An arginine in a loop, just ahead of a short helix, was the most distinctive residue of this site on the DbpA RNA binding domain-containing protein from an unclassified Oleiphilus. The binder was a 93-residue helical minibinder. Every structure and binding effect described here was predicted by computation, not measured.

Target: AKGDYPQADWVSIEVSGGKRDKVRPGDLLGALTAKGGLDGSDVGKIRIVPNASFVAVKADLARKALNMLNEGNIKGRKFRARKLK

Starting design: SKKIEKVLKEAKKLAKNPGGITEKEADSAIDQLNDVIEDEGEGMSKAALRSHISILESIVSVLDKGAKTKIAKSFTFNLKVFATLFKILLANA

In silico complex, binder last:
Amino acid sequence: AKGDYPQADWVSIEVSGGKRDKVRPGDLLGALTAKGGLDGSDVGKIRIVPNASFVAVKADLARKALNMLNEGNIKGRKFRARKLK
Amino acid sequence: SKKIEKVLKEAKKLAKNPGGITEKEADSAIDQLNDVIEDEGEGMSKAALRSHISILESIVSVLDKGAKTKIAKSFTFNLKVFATLFKILLANA
């Protein structure tokens, strides 16, 4: 069923900001799903740690997700996003 | 938890008068929703998550029809984001 198996065909994206930078779950998803961005069903698990954040996205949308995160602002600040191995 | 119930009740109240939503009220609700996701999200049952999603979507439906100010439209977008965050949690629960 949709959403029950988020691990298949997913990649993790690392964002260079975390709890210490006041990055919140709503900020990450809001940036990804802004106008022209991803649909919520294309986004999986979000994990925010002190210095970084991680978000799973569908693999075929990784480039789009990187564009949304790198072009957008989170908390009025720019953070770098990169796809993880 | 009582925090998610409180913030959903507040969001529902704000949705009744979208033109009157202040930036402070919207920011406070968004801040509380972020708190819920961060503090309680991993521990919520599937039933609780479905209930919260249903309530949020109901509030969004009202706001989609009535939100005309920049603040109200932004608030509506953010509530959709939180509904999606709860759906992501549900998929992983």
């Amino acid at each position: 069923a949709k959403g029950d198996y988020p691990q298949a065909d997913w990649v993790s994206i690392e964002v260079s900001g975390g709890k210490r930078d006041k990055v919140r779950p709503g900020d990450l998803l809001g940036a990804l799903t802004a106008k022209g961005g991803l649909d919520g069903s294309d986004v999986g698990k979000i994990r925010i740690v002190p210095n970084a954040s991680f978000v799973a996205v569908k693999a075929d949308l990784a480039r789009k997700a990187l564009n949304m995160l790198n072009e957008g602002n989170i908390k009025g600040r720019k953070f770098r996003a990169r796809k993880l191995k | 938890s009582k925090k998610i119930e409180k913030v959903l009740k507040e969001a529902k109240k704000l949705a009744k008068n979208p033109g009157g939503i202040t930036e402070k009220e919207a920011d406070s609700a968004i801040d509380q929703l972020n708190d819920v996701i961060e503090d309680e999200g991993e521990g919520m049952s599937k039933a609780a998550l479905r209930s919260h999603i249903s309530i949020l979507e109901s509030i969004v439906s009202v706001l989609d029809k009535g939100a005309k100010t920049k603040i109200a439209k932004s608030f509506t977008f953010n509530l959709k984001v939180f509904a999606t965050l709860f759906k992501i949690l549900l998929a992983n629960a």

That arginine, the target's Arg24, formed salt bridges with Asp31, Asp35 and Glu38 on the binder's helix 2. Helix 4 lay across a mostly nonpolar target surface including Pro25, Gly26, Leu29 and Gly30. Each variant was compared with the reference, the best design up to that point.

## Asp31 and Leu85

Asp31Leu+Leu85Lys was strongly disfavored by the calculation and could not be placed reliably on the target. Asp31 had paired with the target's Arg24, while Leu85 had rested on its Pro25 and Leu29. Removing a complementary charge and putting a charge on a nonpolar patch were both plausible costs, but could not be separated.

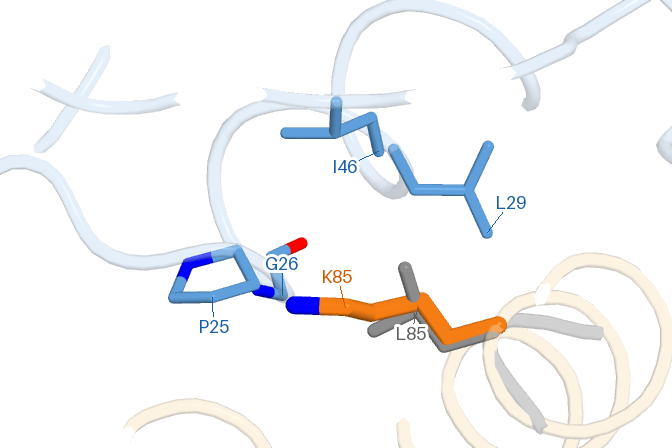
Leu85Lys laid onto the earlier pose near the target's Pro25 and Leu29, with the old side chain gray, the new one orange and target residues blue. Throughout, dashed lines are the polar contacts of just the one model drawn; the text follows the consensus of the predictions, so the two can differ.

## Ile88 and Asn92

Ile88Trp+Asn92Asp badly underperformed in silico, leaving the binding mode uncertain. On helix 4, Ile88 had fitted against the target's Leu29, Val43 and Gly44, and Asn92 had only grazed its Lys45. Tryptophan may have been too bulky, though the aspartate could also have contributed.

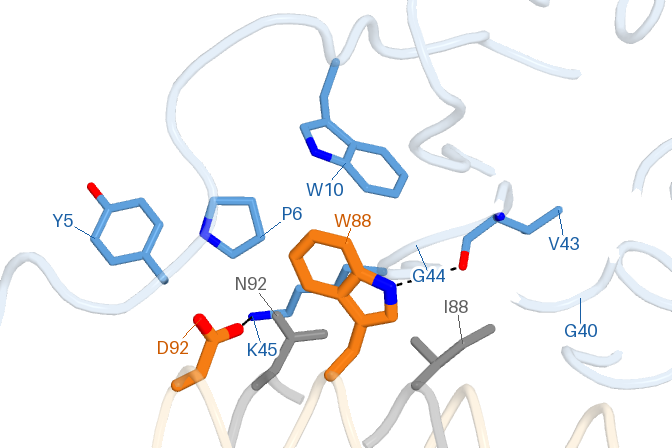
Ile88Trp+Asn92Asp near the target's Val43, Gly44 and Lys45.

## Ser45

The predicted effect of Ser45Thr was positive, and this variant became the reference. Neither residue in this binder loop made lasting contact with the target, and Glu38 lost its packing against the target's Arg24. The contacts did not explain the gain.

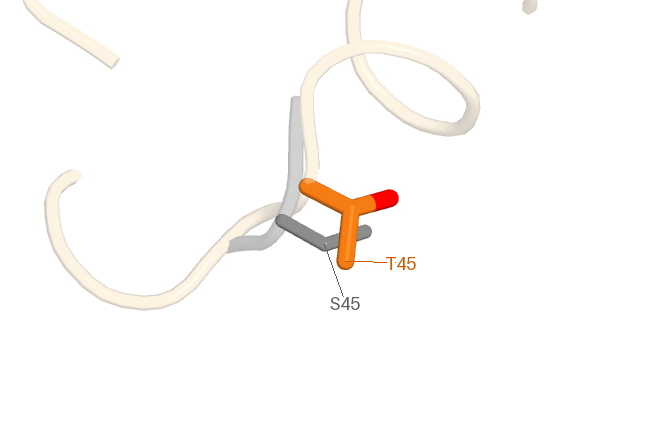
Ser45Thr, with no target residue close enough to draw.

## Asn78 and Asn92

Asn78Asp+Asn92Gln was predicted to be very harmful, and no dependable complex emerged. Neither helix 4 asparagine had consistently touched the target in the reference, so no lost contact accounted for the result.

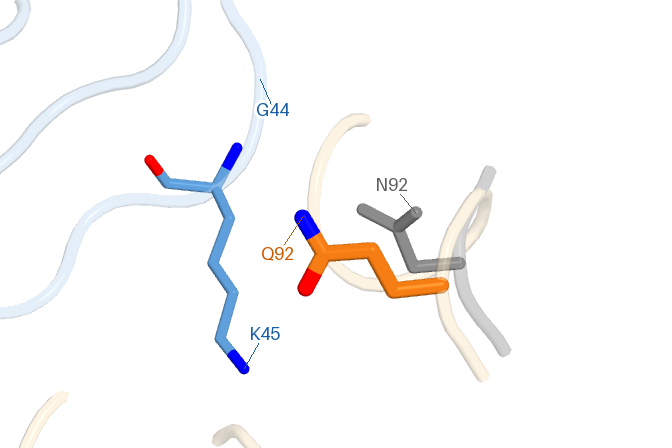
Asn92Gln near the target's Gly44 and Lys45.

## Val81 and Asn92

The calculation strongly disfavored Val81Ile+Asn92Gln. Val81 had covered the target's Gly26, Leu29 and Gly30, but isoleucine missed Gly30, and the binder's Phe77 lost Gly30 and Ala34. New contacts did not compensate: Gln92 and Glu42 reached the target's Lys45, and Asn34 reached its Pro25. The larger isoleucine may have competed for room with Phe77, one helical turn away.

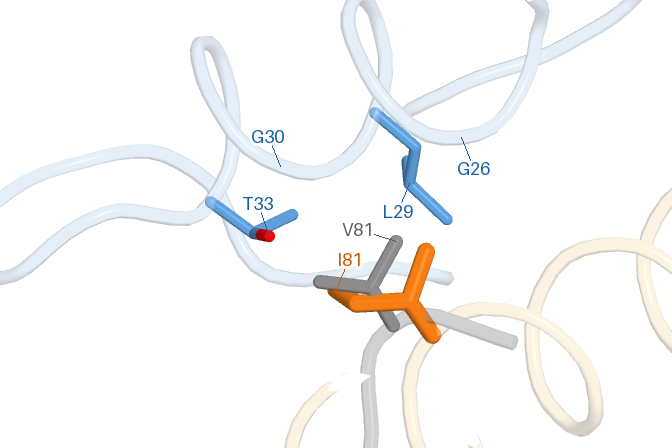
Val81Ile near the target's Gly26, Leu29 and Gly30.

## Thr84

Thr84Ala had a large negative predicted effect. From helix 4, threonine had nestled against the target's Leu29 and Gly40, which alanine only brushed. The shorter side chain probably left this spot underfilled.

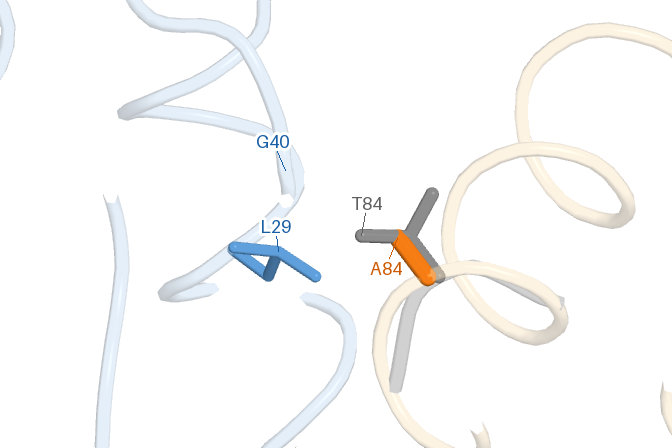
Thr84Ala beside the target's Leu29 and Gly40.

## Phe77

Phe77Lys outperformed the reference in silico and replaced it. The phenylalanine had lain on the target's Gly30 and Ala34, whereas lysine found no stable partner. Elsewhere, the binder's Asn34 gained packing on Pro25, and its Glu42 formed a salt bridge with Lys45. Removing the ring may have let the helices settle better.

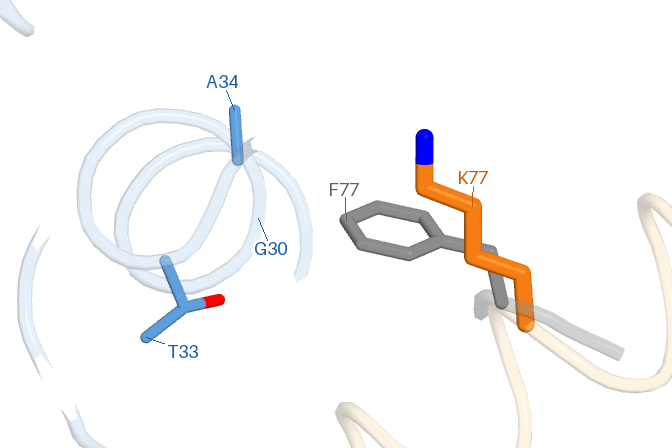
Phe77Lys near the target's Gly30, Thr33 and Ala34.

## Val81 and Asn92 with Lys77

On the new reference, Val81Ile+Asn92Gln was favored by the calculation, and both edits were carried forward. Ile81 now kept the valine's contacts with the target's Gly26, Leu29 and Gly30. Gln92 leaned on Lys45, which asparagine had only skimmed, while the binder's Phe82 left Gly26.

Only Phe77Lys distinguished this variant from the earlier one with the same pair, which supported the idea that the ring had been in the way. Neither new edit could be credited alone.

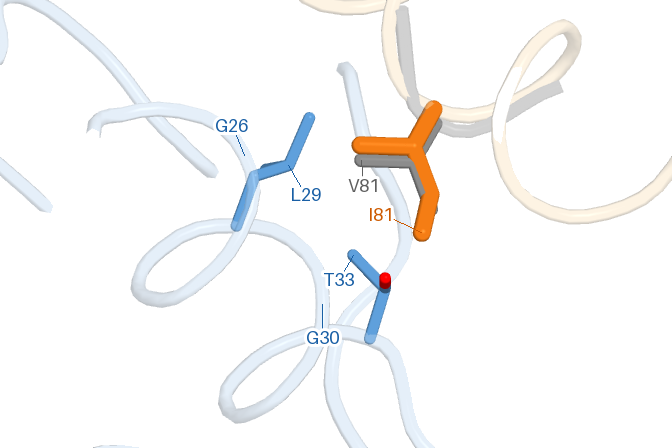
Val81Ile in the Lys77 design, near the target's Gly26, Leu29 and Gly30.

## Asn34

Asn34Lys was predicted to be severely harmful, with no trustworthy placement of the binder. This helix 2 asparagine had sat against the target's Arg24 and Pro25 and hydrogen-bonded to the Gly26 backbone. Lysine likely forfeited that bond while bringing positive charge next to the arginine.

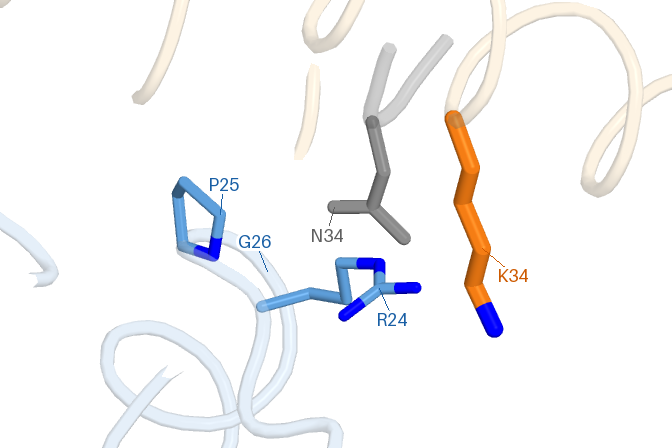
Asn34Lys beside the target's Arg24, Pro25 and Gly26.

## Glu42

For Glu42Asp, the predicted effect was strongly negative, and the binder's position became uncertain. The glutamate on helix 2 had formed a salt bridge with the target's Lys45. Aspartate kept the charge with less reach, which may have made the pairing harder to maintain in this design.

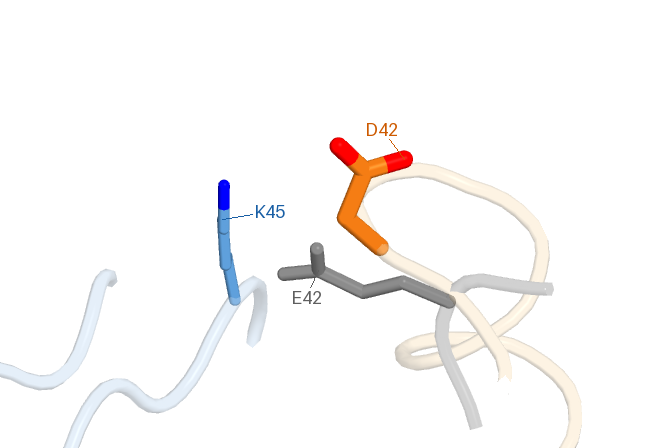
Glu42Asp laid onto the earlier pose near the target's Lys45.

## Glu38

Glu38Tyr underperformed by a wide margin in silico. In the reference, the glutamate bridged the target's Lys19 and Arg24 and touched Pro25. Tyrosine instead lay against Lys19 and Ile48, and the binder's Glu42 lost its salt bridge to Lys45. Aromatic packing seemed a poor substitute for charge pairing here.

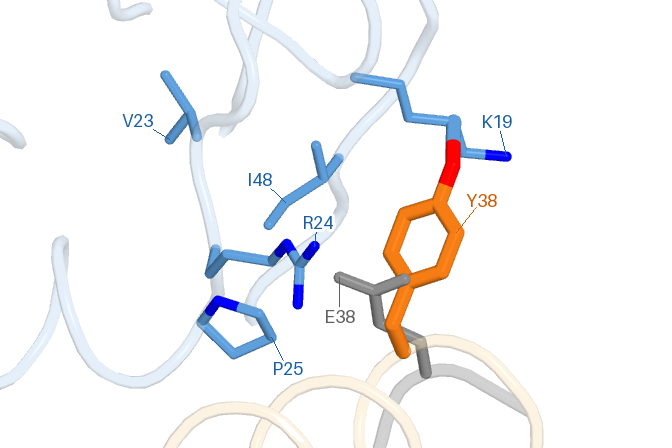
Glu38Tyr near the target's Lys19, Arg24 and Ile48.

## Leu85

Leu85Asp was heavily disfavored by the calculation, which found no convincing arrangement of the complex. Leucine had covered the target's Pro25 and Leu29. Burying a carboxylate there would probably mean shedding water without gaining a polar partner.

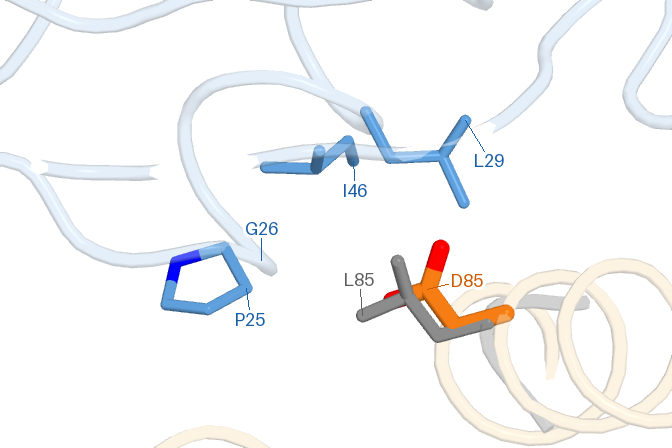
Leu85Asp laid onto the earlier pose near the target's Pro25 and Leu29.

## Leu85 again

Leu85Val was also predicted to be very harmful. Valine retained the target's Leu29 but lost Pro25, and the binder's Phe82 regaining Gly26 did not make up for it. The position apparently needed leucine's reach as well as its nonpolar character.

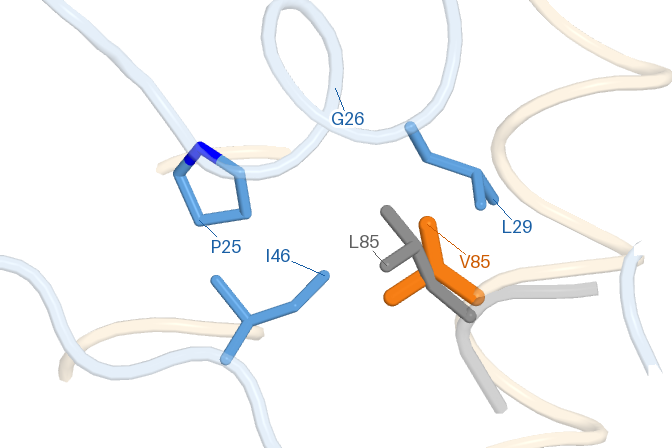
Leu85Val near the target's Pro25, Gly26 and Leu29.

## Ile88

Ile88Pro fell far below the reference in silico and yielded no reliable complex. Besides removing the side chain that met the target's Leu29, Val43 and Gly44, proline probably distorted helix 4, since it cannot donate a backbone hydrogen bond.

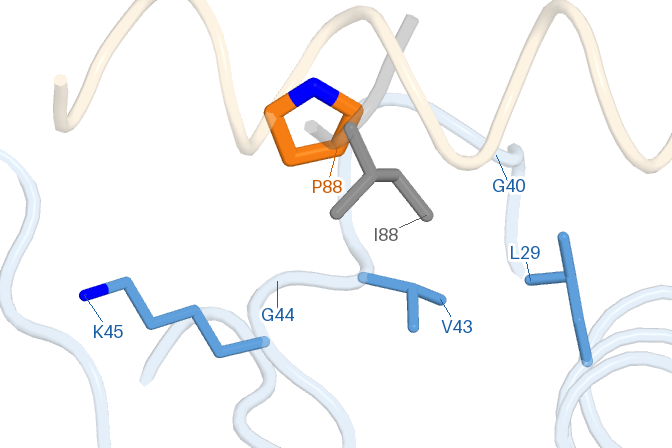
Ile88Pro near the target's Leu29, Val43 and Gly44.

## Glu38 again

The predicted effect of Glu38Arg was negative. The salt bridges to the target's Lys19 and Arg24 and the contact with Pro25 gave way to a positive charge close to Lys19. Attraction had presumably become repulsion, although the penalty was smaller than for tyrosine.

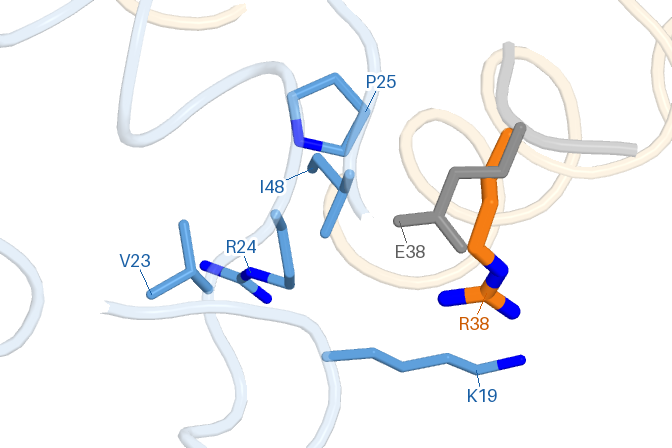
Glu38Arg near the target's Lys19 and Arg24.

## Glu42 and Asn78

Glu42Asp+Asn78Lys was predicted to be harmless but no improvement, so the reference stayed. Asp42 preserved the salt bridge with the target's Lys45, showing that aspartate could reach it. Adding Asn78Lys offset the predicted harm of Glu42Asp alone, yet neither residue at binder position 78 held a target contact, leaving the rescue unexplained.

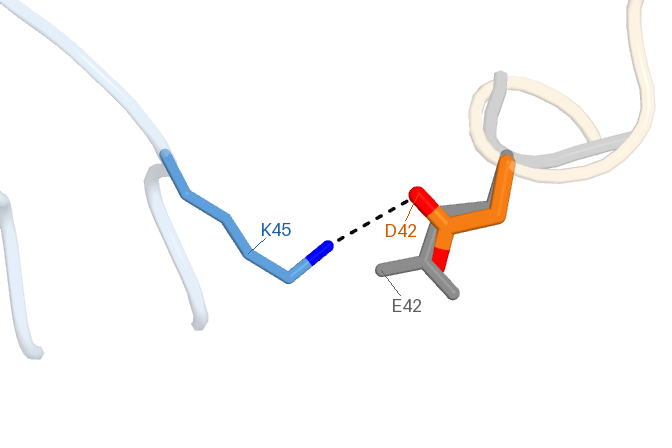
Glu42Asp from the paired variant, near the target's Lys45.

## Ile88 again

Ile88Asn was disfavored by the calculation. Asparagine traded packing on the target's Leu29, Val43 and Gly44 for a hydrogen bond to the Val43 backbone, and the binder's Gln92 came off Lys45. The polar bond evidently did not repay the lost packing.

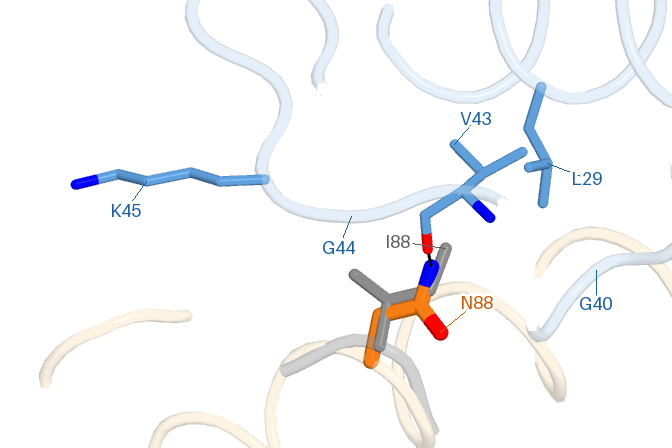
Ile88Asn near the target's Leu29, Val43 and Gly44.

## Val62

Val62Lys made essentially no difference in silico and was not kept. Neither side chain at this helix 3 position engaged the target, consistent with its tolerating a new charge.

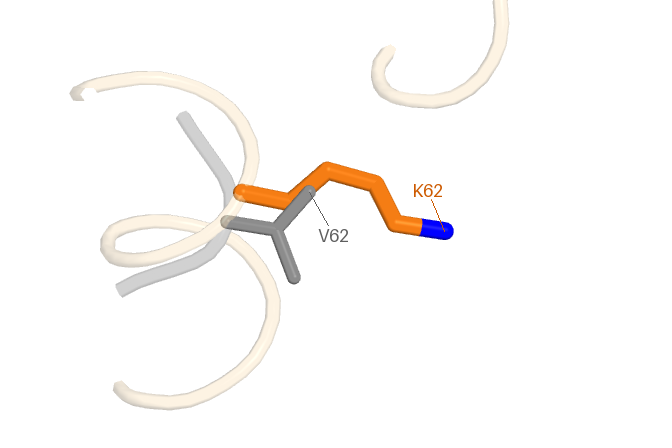
Val62Lys, with no target residue near enough to show.

## Glu38 and Thr84

Glu38Trp+Thr84Gly was predicted to be highly harmful, and the binding mode was unresolved. It removed both the acid facing the target's Lys19 and Arg24 and the side chain resting on its Leu29 and Gly40. Earlier single edits suggested that either loss could matter, and glycine also tends to destabilize helices.

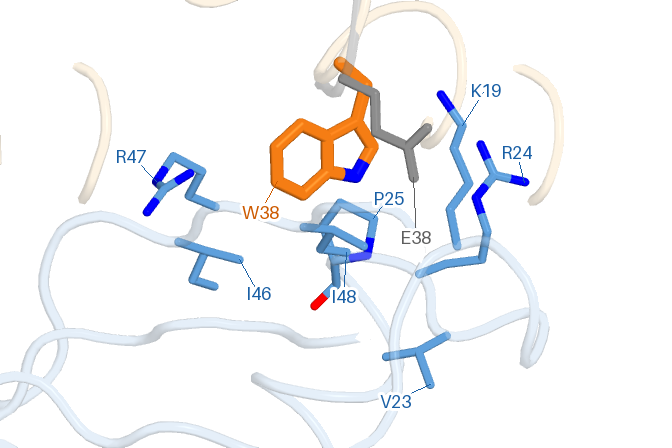
Glu38Trp laid onto the earlier pose near the target's Lys19, Arg24 and Ile48.

## What the predictions favored

The best design carried Ser45Thr+Phe77Lys+Val81Ile+Asn92Gln. It far outperformed the start in silico, and its interface was predicted with confidence.

Final design: SKKIEKVLKEAKKLAKNPGGITEKEADSAIDQLNDVIEDEGEGMTKAALRSHISILESIVSVLDKGAKTKIAKSFTKNLKIFATLFKILLAQA

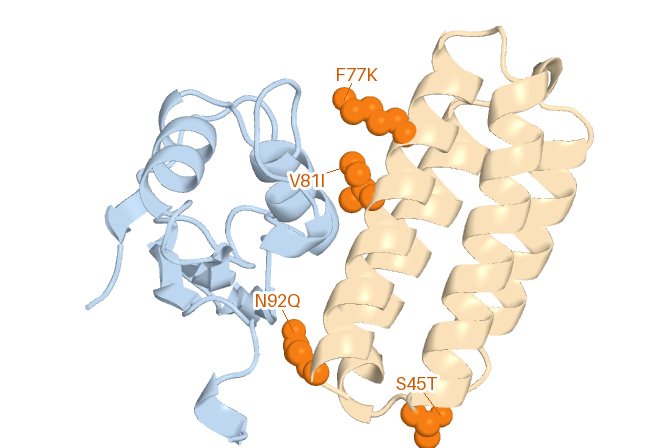
The final complex, with the target pale blue, the binder pale orange and side chains that differ from the start as orange spheres.

On helix 2, the predictions favored acids facing the target's basic residues: Glu38 for Lys19 and Arg24, and Glu42 for Lys45, where aspartate was tolerated only alongside Lys78. Asp31 and Asp35 also paired with Arg24, and Ile37 touched Pro25, though none was tested alone. The compact, neutral amide of Asn34 suited the target's Gly26 backbone.

On helix 4, they favored closely fitting, uncharged side chains around the target's Leu29: Thr84 toward Gly40, Leu85 reaching Pro25, and Ile88 against Val43 and Gly44. Ile81 over the target's glycines and Gln92 against its Lys45 were favored as a pair, but only once lysine had replaced Phe77.

The calculations argued against positive charge at binder positions 34 and 38, an aromatic ring at 38, shorter side chains at 84 and 85, charge at 85, and asparagine or proline at 88.